The target was a bacterial DUF2789 domain-containing protein: MEQSIHAFHNLFEQLGLPNDDASIKRFIETHSPLPEGMYLADAPFWSPAQAAFLRDEILEDADWAEVVDRLSLALRQGGTAA

The starting design was an 87-residue minibinder: SLPLLNEKESEELIKRNIKTTEKPMKILMRLSKELSPEEVLAEFDNFVSVREMIHRRRGVSEKLVQEFKDRAEMARQELVEHLRANQ

Modelled complex:
């Protein structure tokens, strides 16, 4: 069973975003590509509370840091196929 | 397609979402130094609204959705009190 999509479900839930598969896919498509060199938490599409959550959890929870890294990768890769 | 939750999964989601409302509360209380009270409450209300939408899309019963909404309103009142105390 793939862990990445279920982990994205939990991350999006914590961020207060729609977390079904279609909504996650649309989010990635909408916000791709994440500019090279930009940390995900610094992206302009987060609300202030969402950005703060990401910064806090990356520092405090290695499991969340791993999921955030996977989302960052998906956002950089999602724009290259087009 | 959206997978619907059974009753046990629905109860777990609601319990988790009630508990994890504390994180956005603490974050918004900290951000109140930089955001207006209106902005803070709008952020909280949007967070709750999206969670409520998720609950309904996942087939969570109206009883459980209402339990979440009642607890979220209690948290909102606490946030309002914080904002007043820090004017």
């Amino acid at each position: 069973m793939e862990q990445s999509i279920h982990a994205f479900h939990n991350l999006f839930e914590q961020l207060g975003l729609p977390n079904d598969d279609a909504s996650i896919k649309r989010f990635i498509e909408t916000h791709s590509p994440l500019p090279e060199g930009m940390y995900l938490a610094d992206a302009p599409f987060w609300s202030p509370a969402q950005a703060a959550f990401l910064r806090d959890e990356i520092l405090e929870d290695a499991d969340w840091a791993e999921v955030v890294d996977r989302l960052s990768l998906a956002l950089r890769q999602g724009g290259t196929a087009a | 397609s959206l997978p619907l939750l059974n009753e046990k999964e629905s109860e777990e989601l609601i319990k988790r979402n009630i508990k994890t409302t504390e994180k956005p509360m603490k974050i918004l209380m900290r951000l109140s130094k930089e955001l207006s009270p209106e902005e803070v409450l709008a952020e909280f209300d949007n967070f709750v609204s999206v969670r409520e939408m998720i609950h309904r899309r996942r087939g969570v019963s109206e009883k459980l959705v209402q339990e979440f909404k009642d607890r979220a309103e209690m948290a909102r009142q606490e946030l309002v009190e914080h904002l007043r105390a820090n004017q």

The site had two parts. One ran from target Glu13 and Gln14 into the loop around Pro18, which met the binder's second helix. The other, spanning target Ser47 to Glu57, offered the binder's first helix a nonpolar patch of Pro48, Ala49, Ala52 and Phe53, bordered by acidic Asp56 and Glu57.

All structures and binding effects here were computed, not measured, and may be mistaken. Each variant carried replacements in the binder and was compared with the template, the best design up to that point.

## Glu43Arg

With Glu43Arg, predicted affinity fell sharply. The glutamate, on the second helix, had hydrogen-bonded to target Ser47, and the variant could not be placed reliably. Arginine's side chain cannot accept a hydrogen bond from a hydroxyl, which may explain the loss.

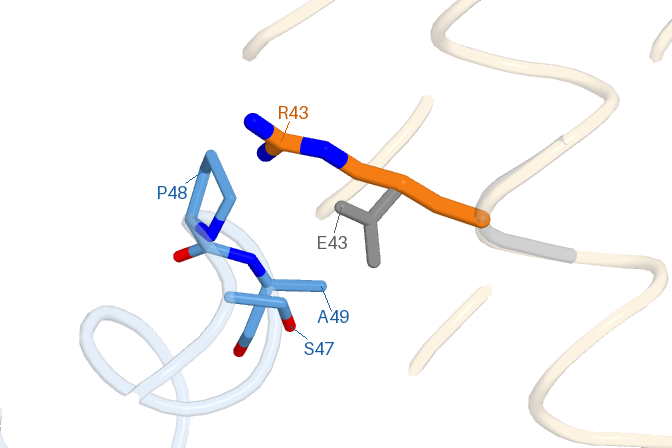
Glu43Arg laid onto the template's pose, with the old side chain gray, the new one orange, and target Ser47, Pro48 and Ala49 blue. These views use one predicted model apiece and draw its polar contacts as dashes; only those that persist from model to model count as bonds in the text.

## Leu28Tyr + Glu43Thr

Leu28Tyr + Glu43Thr was predicted to bind far more weakly. Leu28, on the first helix, had only grazed target Ala49. Tyrosine may have crowded that spot, or threonine may have been too short to reach target Ser47; the uncertain model could not distinguish these.

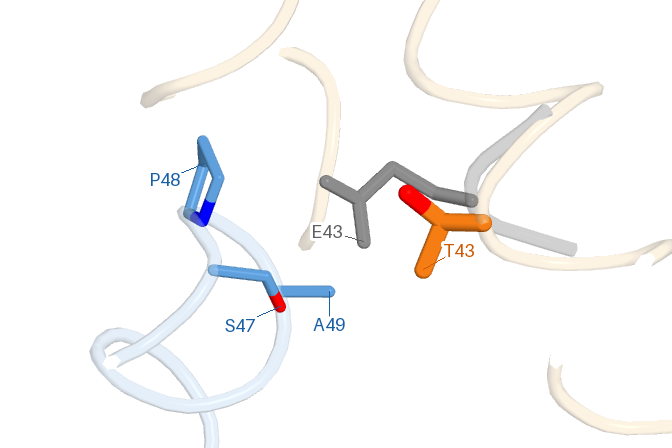
Glu43Thr laid onto the template's pose beside target Ser47, Pro48 and Ala49.

## Leu2Arg + Met53Ile

Predicted binding was greatly reduced by Leu2Arg + Met53Ile. Leu2, in the binder's N-terminal loop, had rested against target Asp20, and Met53, on the second helix, against target Pro18. Arginine might have paired with the aspartate, but no dependable complex emerged, and either replacement could have been responsible.

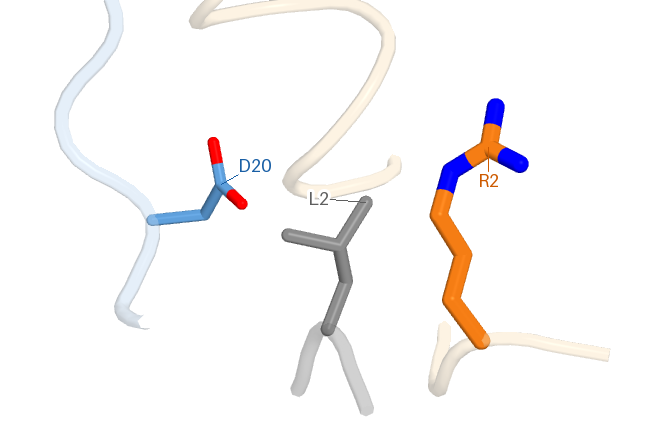
Leu2Arg overlaid on the template's pose near target Asp20.

## Leu13Gln + Arg16Tyr

Leu13Gln + Arg16Tyr, both on the first helix, was predicted to be neutral. Glutamine turned a marginal contact with target Glu13 into a hydrogen bond, while tyrosine gave up arginine's salt bridge to Glu13 and lay against target Gln14. Contacts also appeared elsewhere, including a hydrogen bond from binder Arg51 to target Gln14. Gains and losses apparently balanced, and the template was kept.

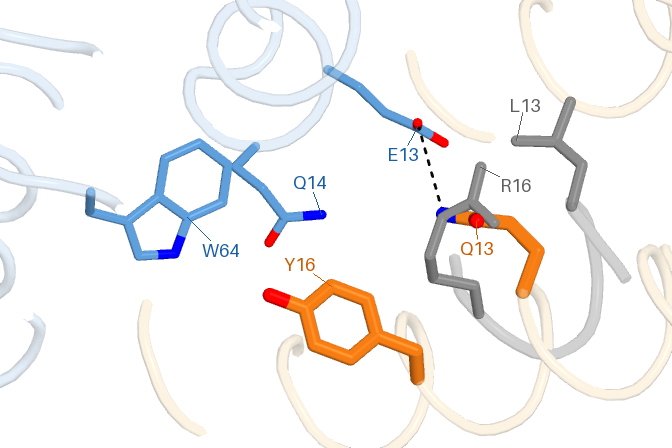
Leu13Gln + Arg16Tyr with target Glu13, Gln14 and Trp64.

## Arg30Lys

Arg30Lys was predicted to be strongly deleterious. The arginine had formed a salt bridge from the first helix to target Asp56, and with lysine the binder's placement became uncertain. Since the charge was preserved, arginine's reach or its forked hydrogen-bonding group probably mattered.

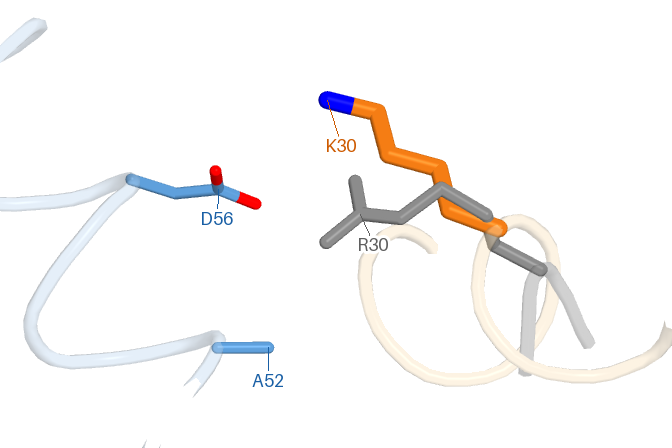
Arg30Lys beside target Ala52 and Asp56.

## Arg16Lys + Glu43Lys

For Arg16Lys + Glu43Lys, predicted affinity fell steeply. The original side chains had bonded to target Glu13 and Ser47, respectively, and the lysines' contacts could not be assigned. As with arginine and threonine at binder position 43, losing the carboxylate was a plausible cause, though it was not isolated here.

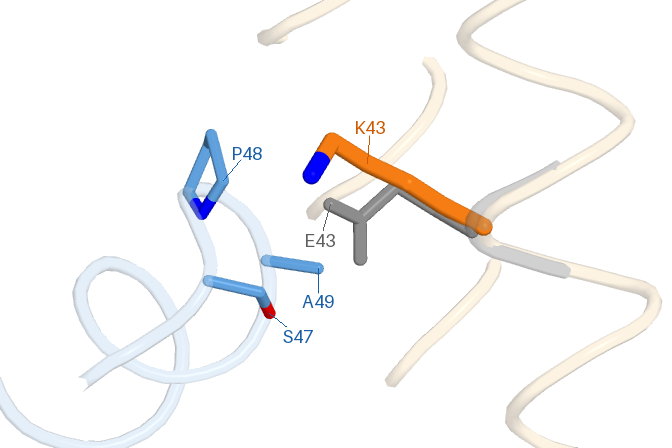
Glu43Lys superimposed on the template's pose by target Ser47, Pro48 and Ala49.

## Arg30Val

The Arg30Val variant was predicted to bind much more weakly. Short, uncharged valine could not reproduce the salt bridge to target Asp56, a likely reason why no convincing bound arrangement was found.

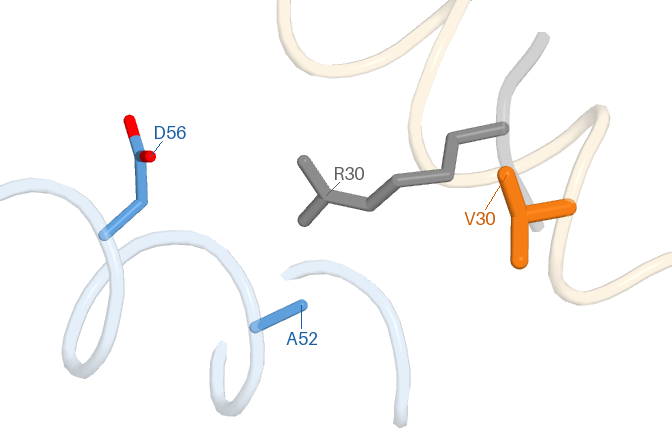
Arg30Val with target Ala52 and Asp56.

## Arg30Pro + Phe47Asn

Arg30Pro + Phe47Asn severely reduced predicted binding. It removed both the partner of target Asp56 and the second-helix ring that had covered target Leu15 and Gly16, leaving the docking unresolved. Proline may also have distorted the first helix, since it lacks a backbone amide hydrogen.

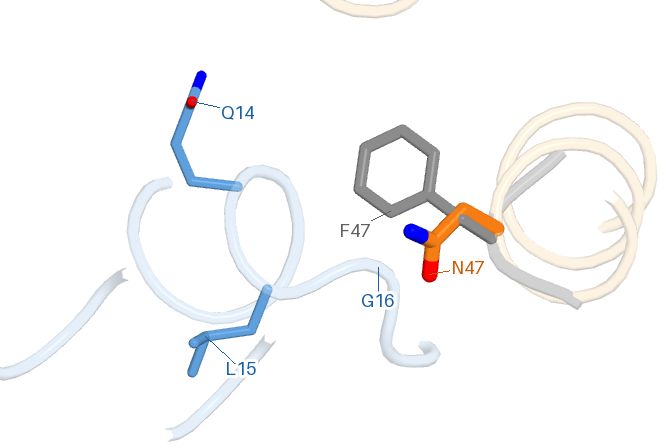
Phe47Asn laid onto the template's pose near target Gln14, Leu15 and Gly16.

## Leu13Asn + Ile27Phe

With Leu13Asn + Ile27Phe, predicted affinity fell a long way. Binder Leu13 had been peripheral, whereas Ile27, on the first helix, had nestled among target Ala49, Ala52 and Phe53. A phenyl ring may have been too bulky there, although the model was too uncertain to show it.

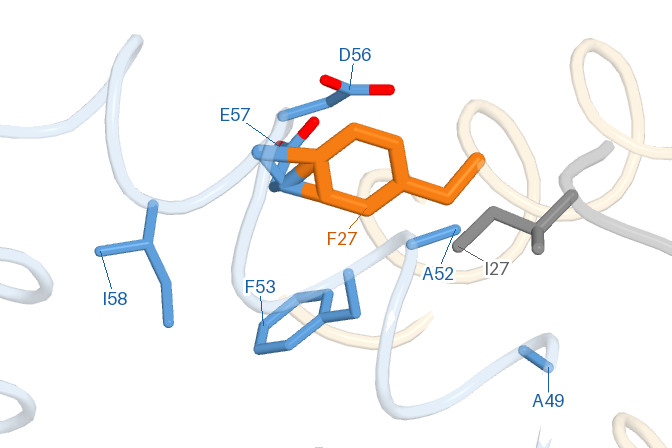
Ile27Phe among target Ala49, Ala52, Phe53 and Asp56.

## Leu2Ala + Arg51Lys

Leu2Ala + Arg51Lys was predicted to be highly deleterious. Alanine shortened the side chain next to target Asp20, and lysine replaced a second-helix arginine that had hydrogen-bonded to the backbone of target Glu13. Without a trustworthy structure, the cause remained open.

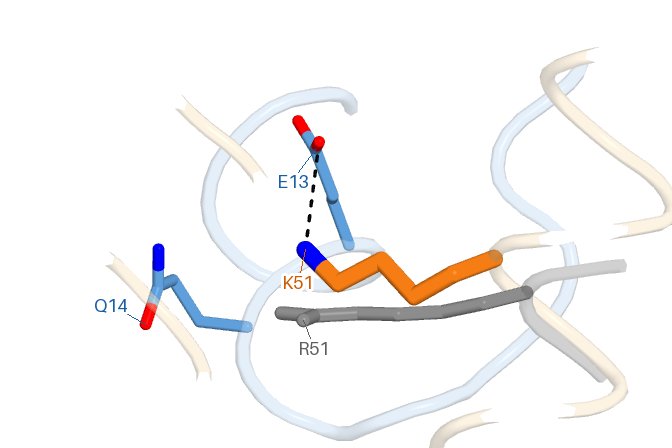
Arg51Lys next to target Glu13 and Gln14.

## Leu13Lys + Ile54Tyr

Predicted binding was much reduced with Leu13Lys + Ile54Tyr. Lysine might have complemented nearby target Glu13, but the binder found no well-defined position. Ile54, on the second helix, had leaned on target Pro18, where the larger tyrosine perhaps fitted poorly.

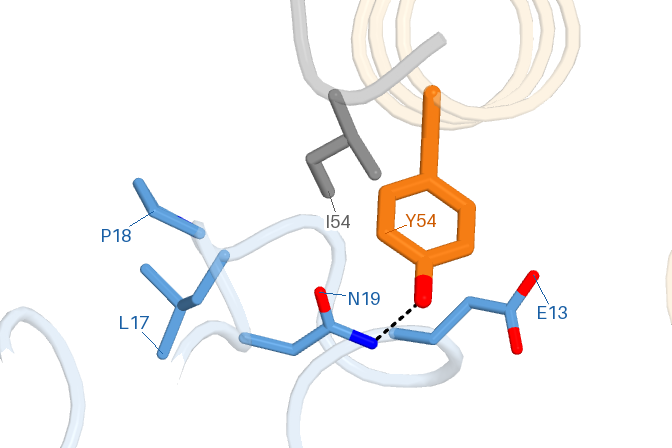
Ile54Tyr with target Glu13, Leu17, Pro18 and Asn19.

## Leu2Phe + Phe47Trp

The Leu2Phe + Phe47Trp variant was predicted to bind far more weakly. Both side chains grew, one beside target Asp20 and the other over target Leu15 and Gly16, and their new contacts were uncertain. Glycine lets a ring approach the backbone closely, so tryptophan may have upset a snug fit.

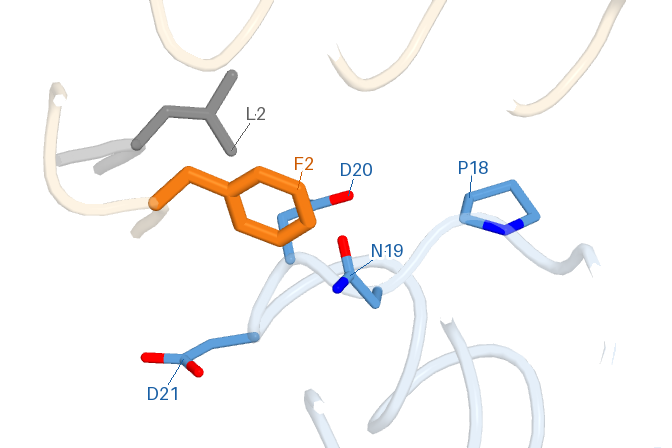
Leu2Phe overlaid on the template's pose near target Pro18, Asn19, Asp20 and Asp21.

## Leu13Ala + Arg57Lys

Predicted affinity fell with Leu13Ala + Arg57Lys, though less than in the earlier losses. Binder Leu13 had brushed target Glu13, and Arg57, on the second helix, had formed a salt bridge to target Asp20. Lysine kept the charge, and the poorly defined complex offered no explanation.

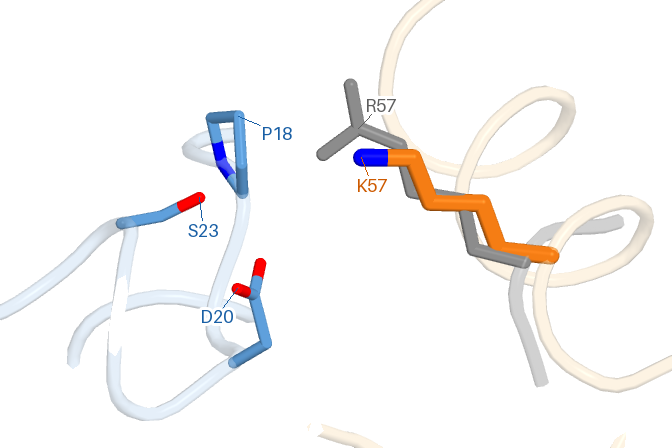
Arg57Lys beside target Pro18, Asp20 and Ser23.

## Leu13Met + Arg51Ile

Leu13Met + Arg51Ile was predicted to bind more tightly and became the template. Methionine, like leucine, only skimmed target Glu13. Isoleucine exchanged arginine's hydrogen bond to the Glu13 backbone for packing against that residue, while binder Ile54 also gained contact with it and binder Leu2 reached target His9. Better nonpolar packing around the glutamate may have helped, but neither replacement was tested alone.

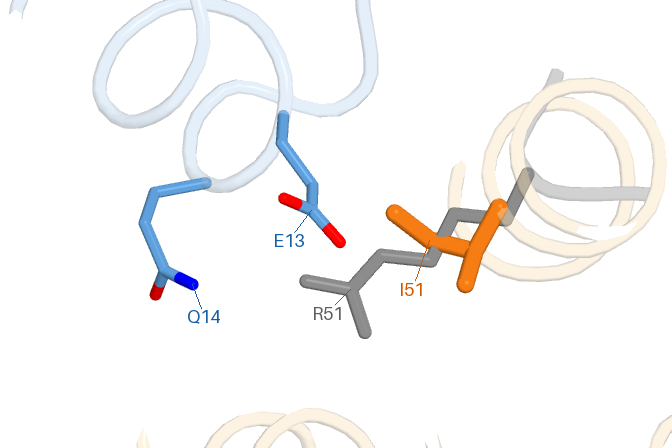
Arg51Ile with target Glu13 and Gln14.

## Phe47Val + Ile54Tyr

Phe47Val + Ile54Tyr sharply reduced predicted binding. Valine removed the ring over target Gly16, and tyrosine replaced an isoleucine that now lay against target Glu13 and Asn19. As in the previous variant with Tyr54, no reliable complex formed in the model, though a second replacement clouded both cases.

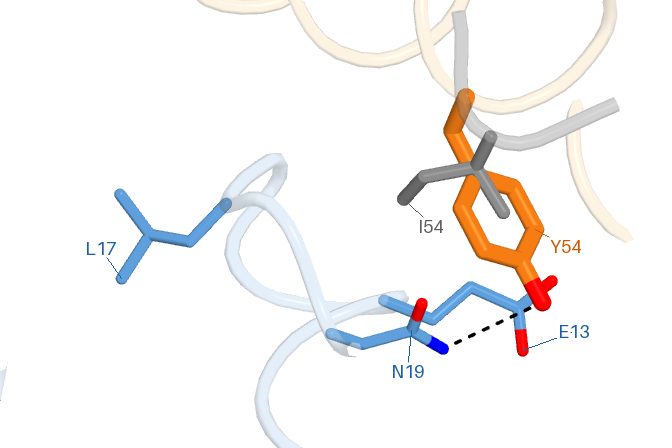
Ile54Tyr near target Glu13, Leu17 and Asn19.

## Met25Lys + Arg57Gln

With Met25Lys + Arg57Gln, predicted affinity rose, and both replacements were carried forward. Position 25, on the first helix, had no persistent target contact before or after. Glutamine surrendered the salt bridge to target Asp20 and only grazed Asn19 and Asp20, while binder Leu28 settled against target Ala49. These contacts hardly explained the gain, but the bridge was evidently dispensable here.

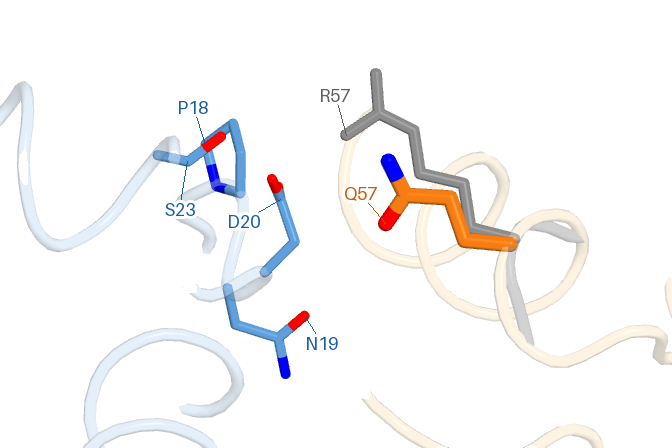
Arg57Gln with target Pro18, Asn19, Asp20 and Ser23.

## Pro24Trp

Pro24Trp was predicted to be strongly beneficial and joined the template. The proline, on the first helix, had made no lasting contact with the target. Tryptophan lay against target Leu15, Ala49, Gln50 and Phe53 and hydrogen-bonded to the backbone of Gln14. Its indole probably filled empty space between the two parts of the site while donating its NH to a carbonyl. Removing proline may also have steadied the helix.

Nearby, binder Thr20 gained a hydrogen bond to target Gln14 and contact with Phe53, and binder Lys23 added packing against target Glu57. The gain came despite the loss of binder Arg16's salt bridge to target Glu13 and of the contacts from binder Ile27 and Leu28 to target Ala49.

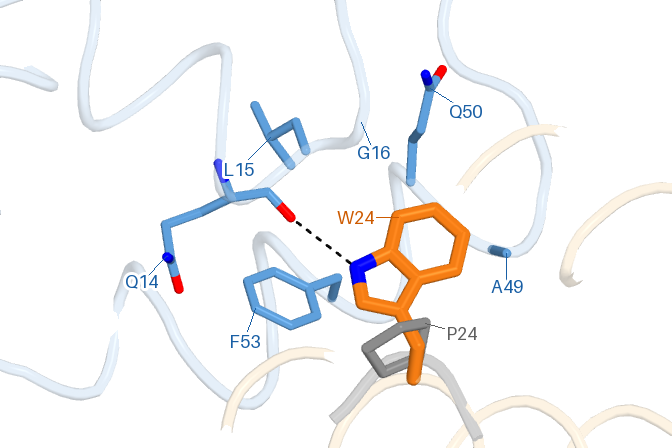
Pro24Trp among target Gln14, Leu15, Gly16, Ala49, Gln50 and Phe53.

## Leu2Ile + Ile27Val

Leu2Ile + Ile27Val left predicted binding essentially unchanged, so the template stood. Binder Leu2 had contacted target His9 and Asn19, whereas isoleucine merely brushed target Asp20. Valine preserved the packing against target Ala52 and Phe53. Binder Thr20 lost contact with target Phe53, and binder Lys23 lost its salt bridge to target Glu57, at no apparent net cost.

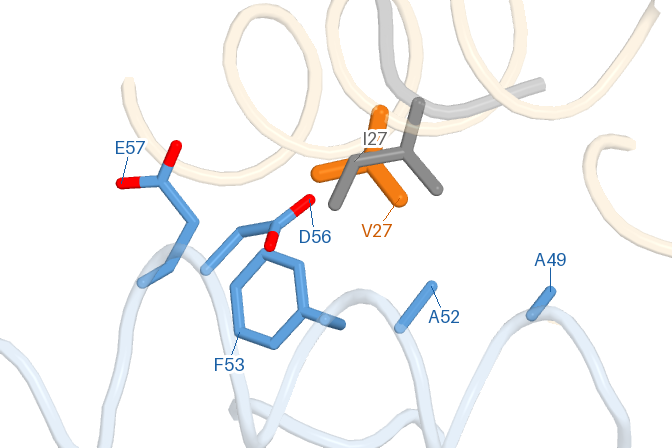
Ile27Val beside target Ala49, Ala52, Phe53 and Glu57.

## The resulting design

The best design carried Leu13Met + Pro24Trp + Met25Lys + Arg51Ile + Arg57Gln. Its interface was modelled with confidence, and it was predicted to bind far more tightly than the starting design.

Its sequence was: SLPLLNEKESEEMIKRNIKTTEKWKKILMRLSKELSPEEVLAEFDNFVSVIEMIHRQRGVSEKLVQEFKDRAEMARQELVEHLRANQ

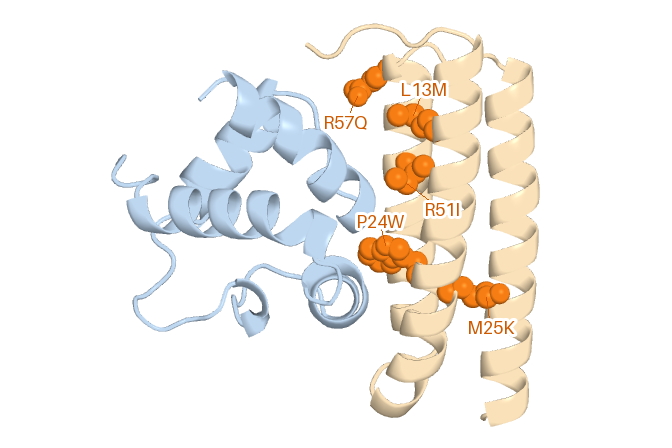
The whole final complex, with the target pale blue, the binder pale orange and side chains that differ from the start as orange spheres.

## What the predictions favored

Above all, the predictions favored tryptophan at binder position 24, spanning target Leu15 and Phe53 and bonding to the Gln14 backbone. They also favored binder Arg30 opposite target Asp56 and binder Glu43 opposite target Ser47. Single replacements supported all three preferences.

The remaining evidence came from paired replacements and was less certain. It pointed to isoleucine or valine at binder position 27, phenylalanine at 47 over target Gly16, and isoleucines at 51 and 54 against target Glu13. Salt bridges from binder positions 16, 23 and 57 appeared dispensable. Binder Asn17 and Thr20 supplied hydrogen bonds, and Leu31, Leu35 and Val50 covered the target's prolines, but none was varied.

The predictions argued against replacing binder Arg30, even with lysine, or removing the carboxylate at 43. More tentatively, they disfavored aromatic rings at 27 and 54 and either shrinking or enlarging Phe47. Added bulk was favored where the interface had room for it, and was best avoided where a side chain already fitted closely.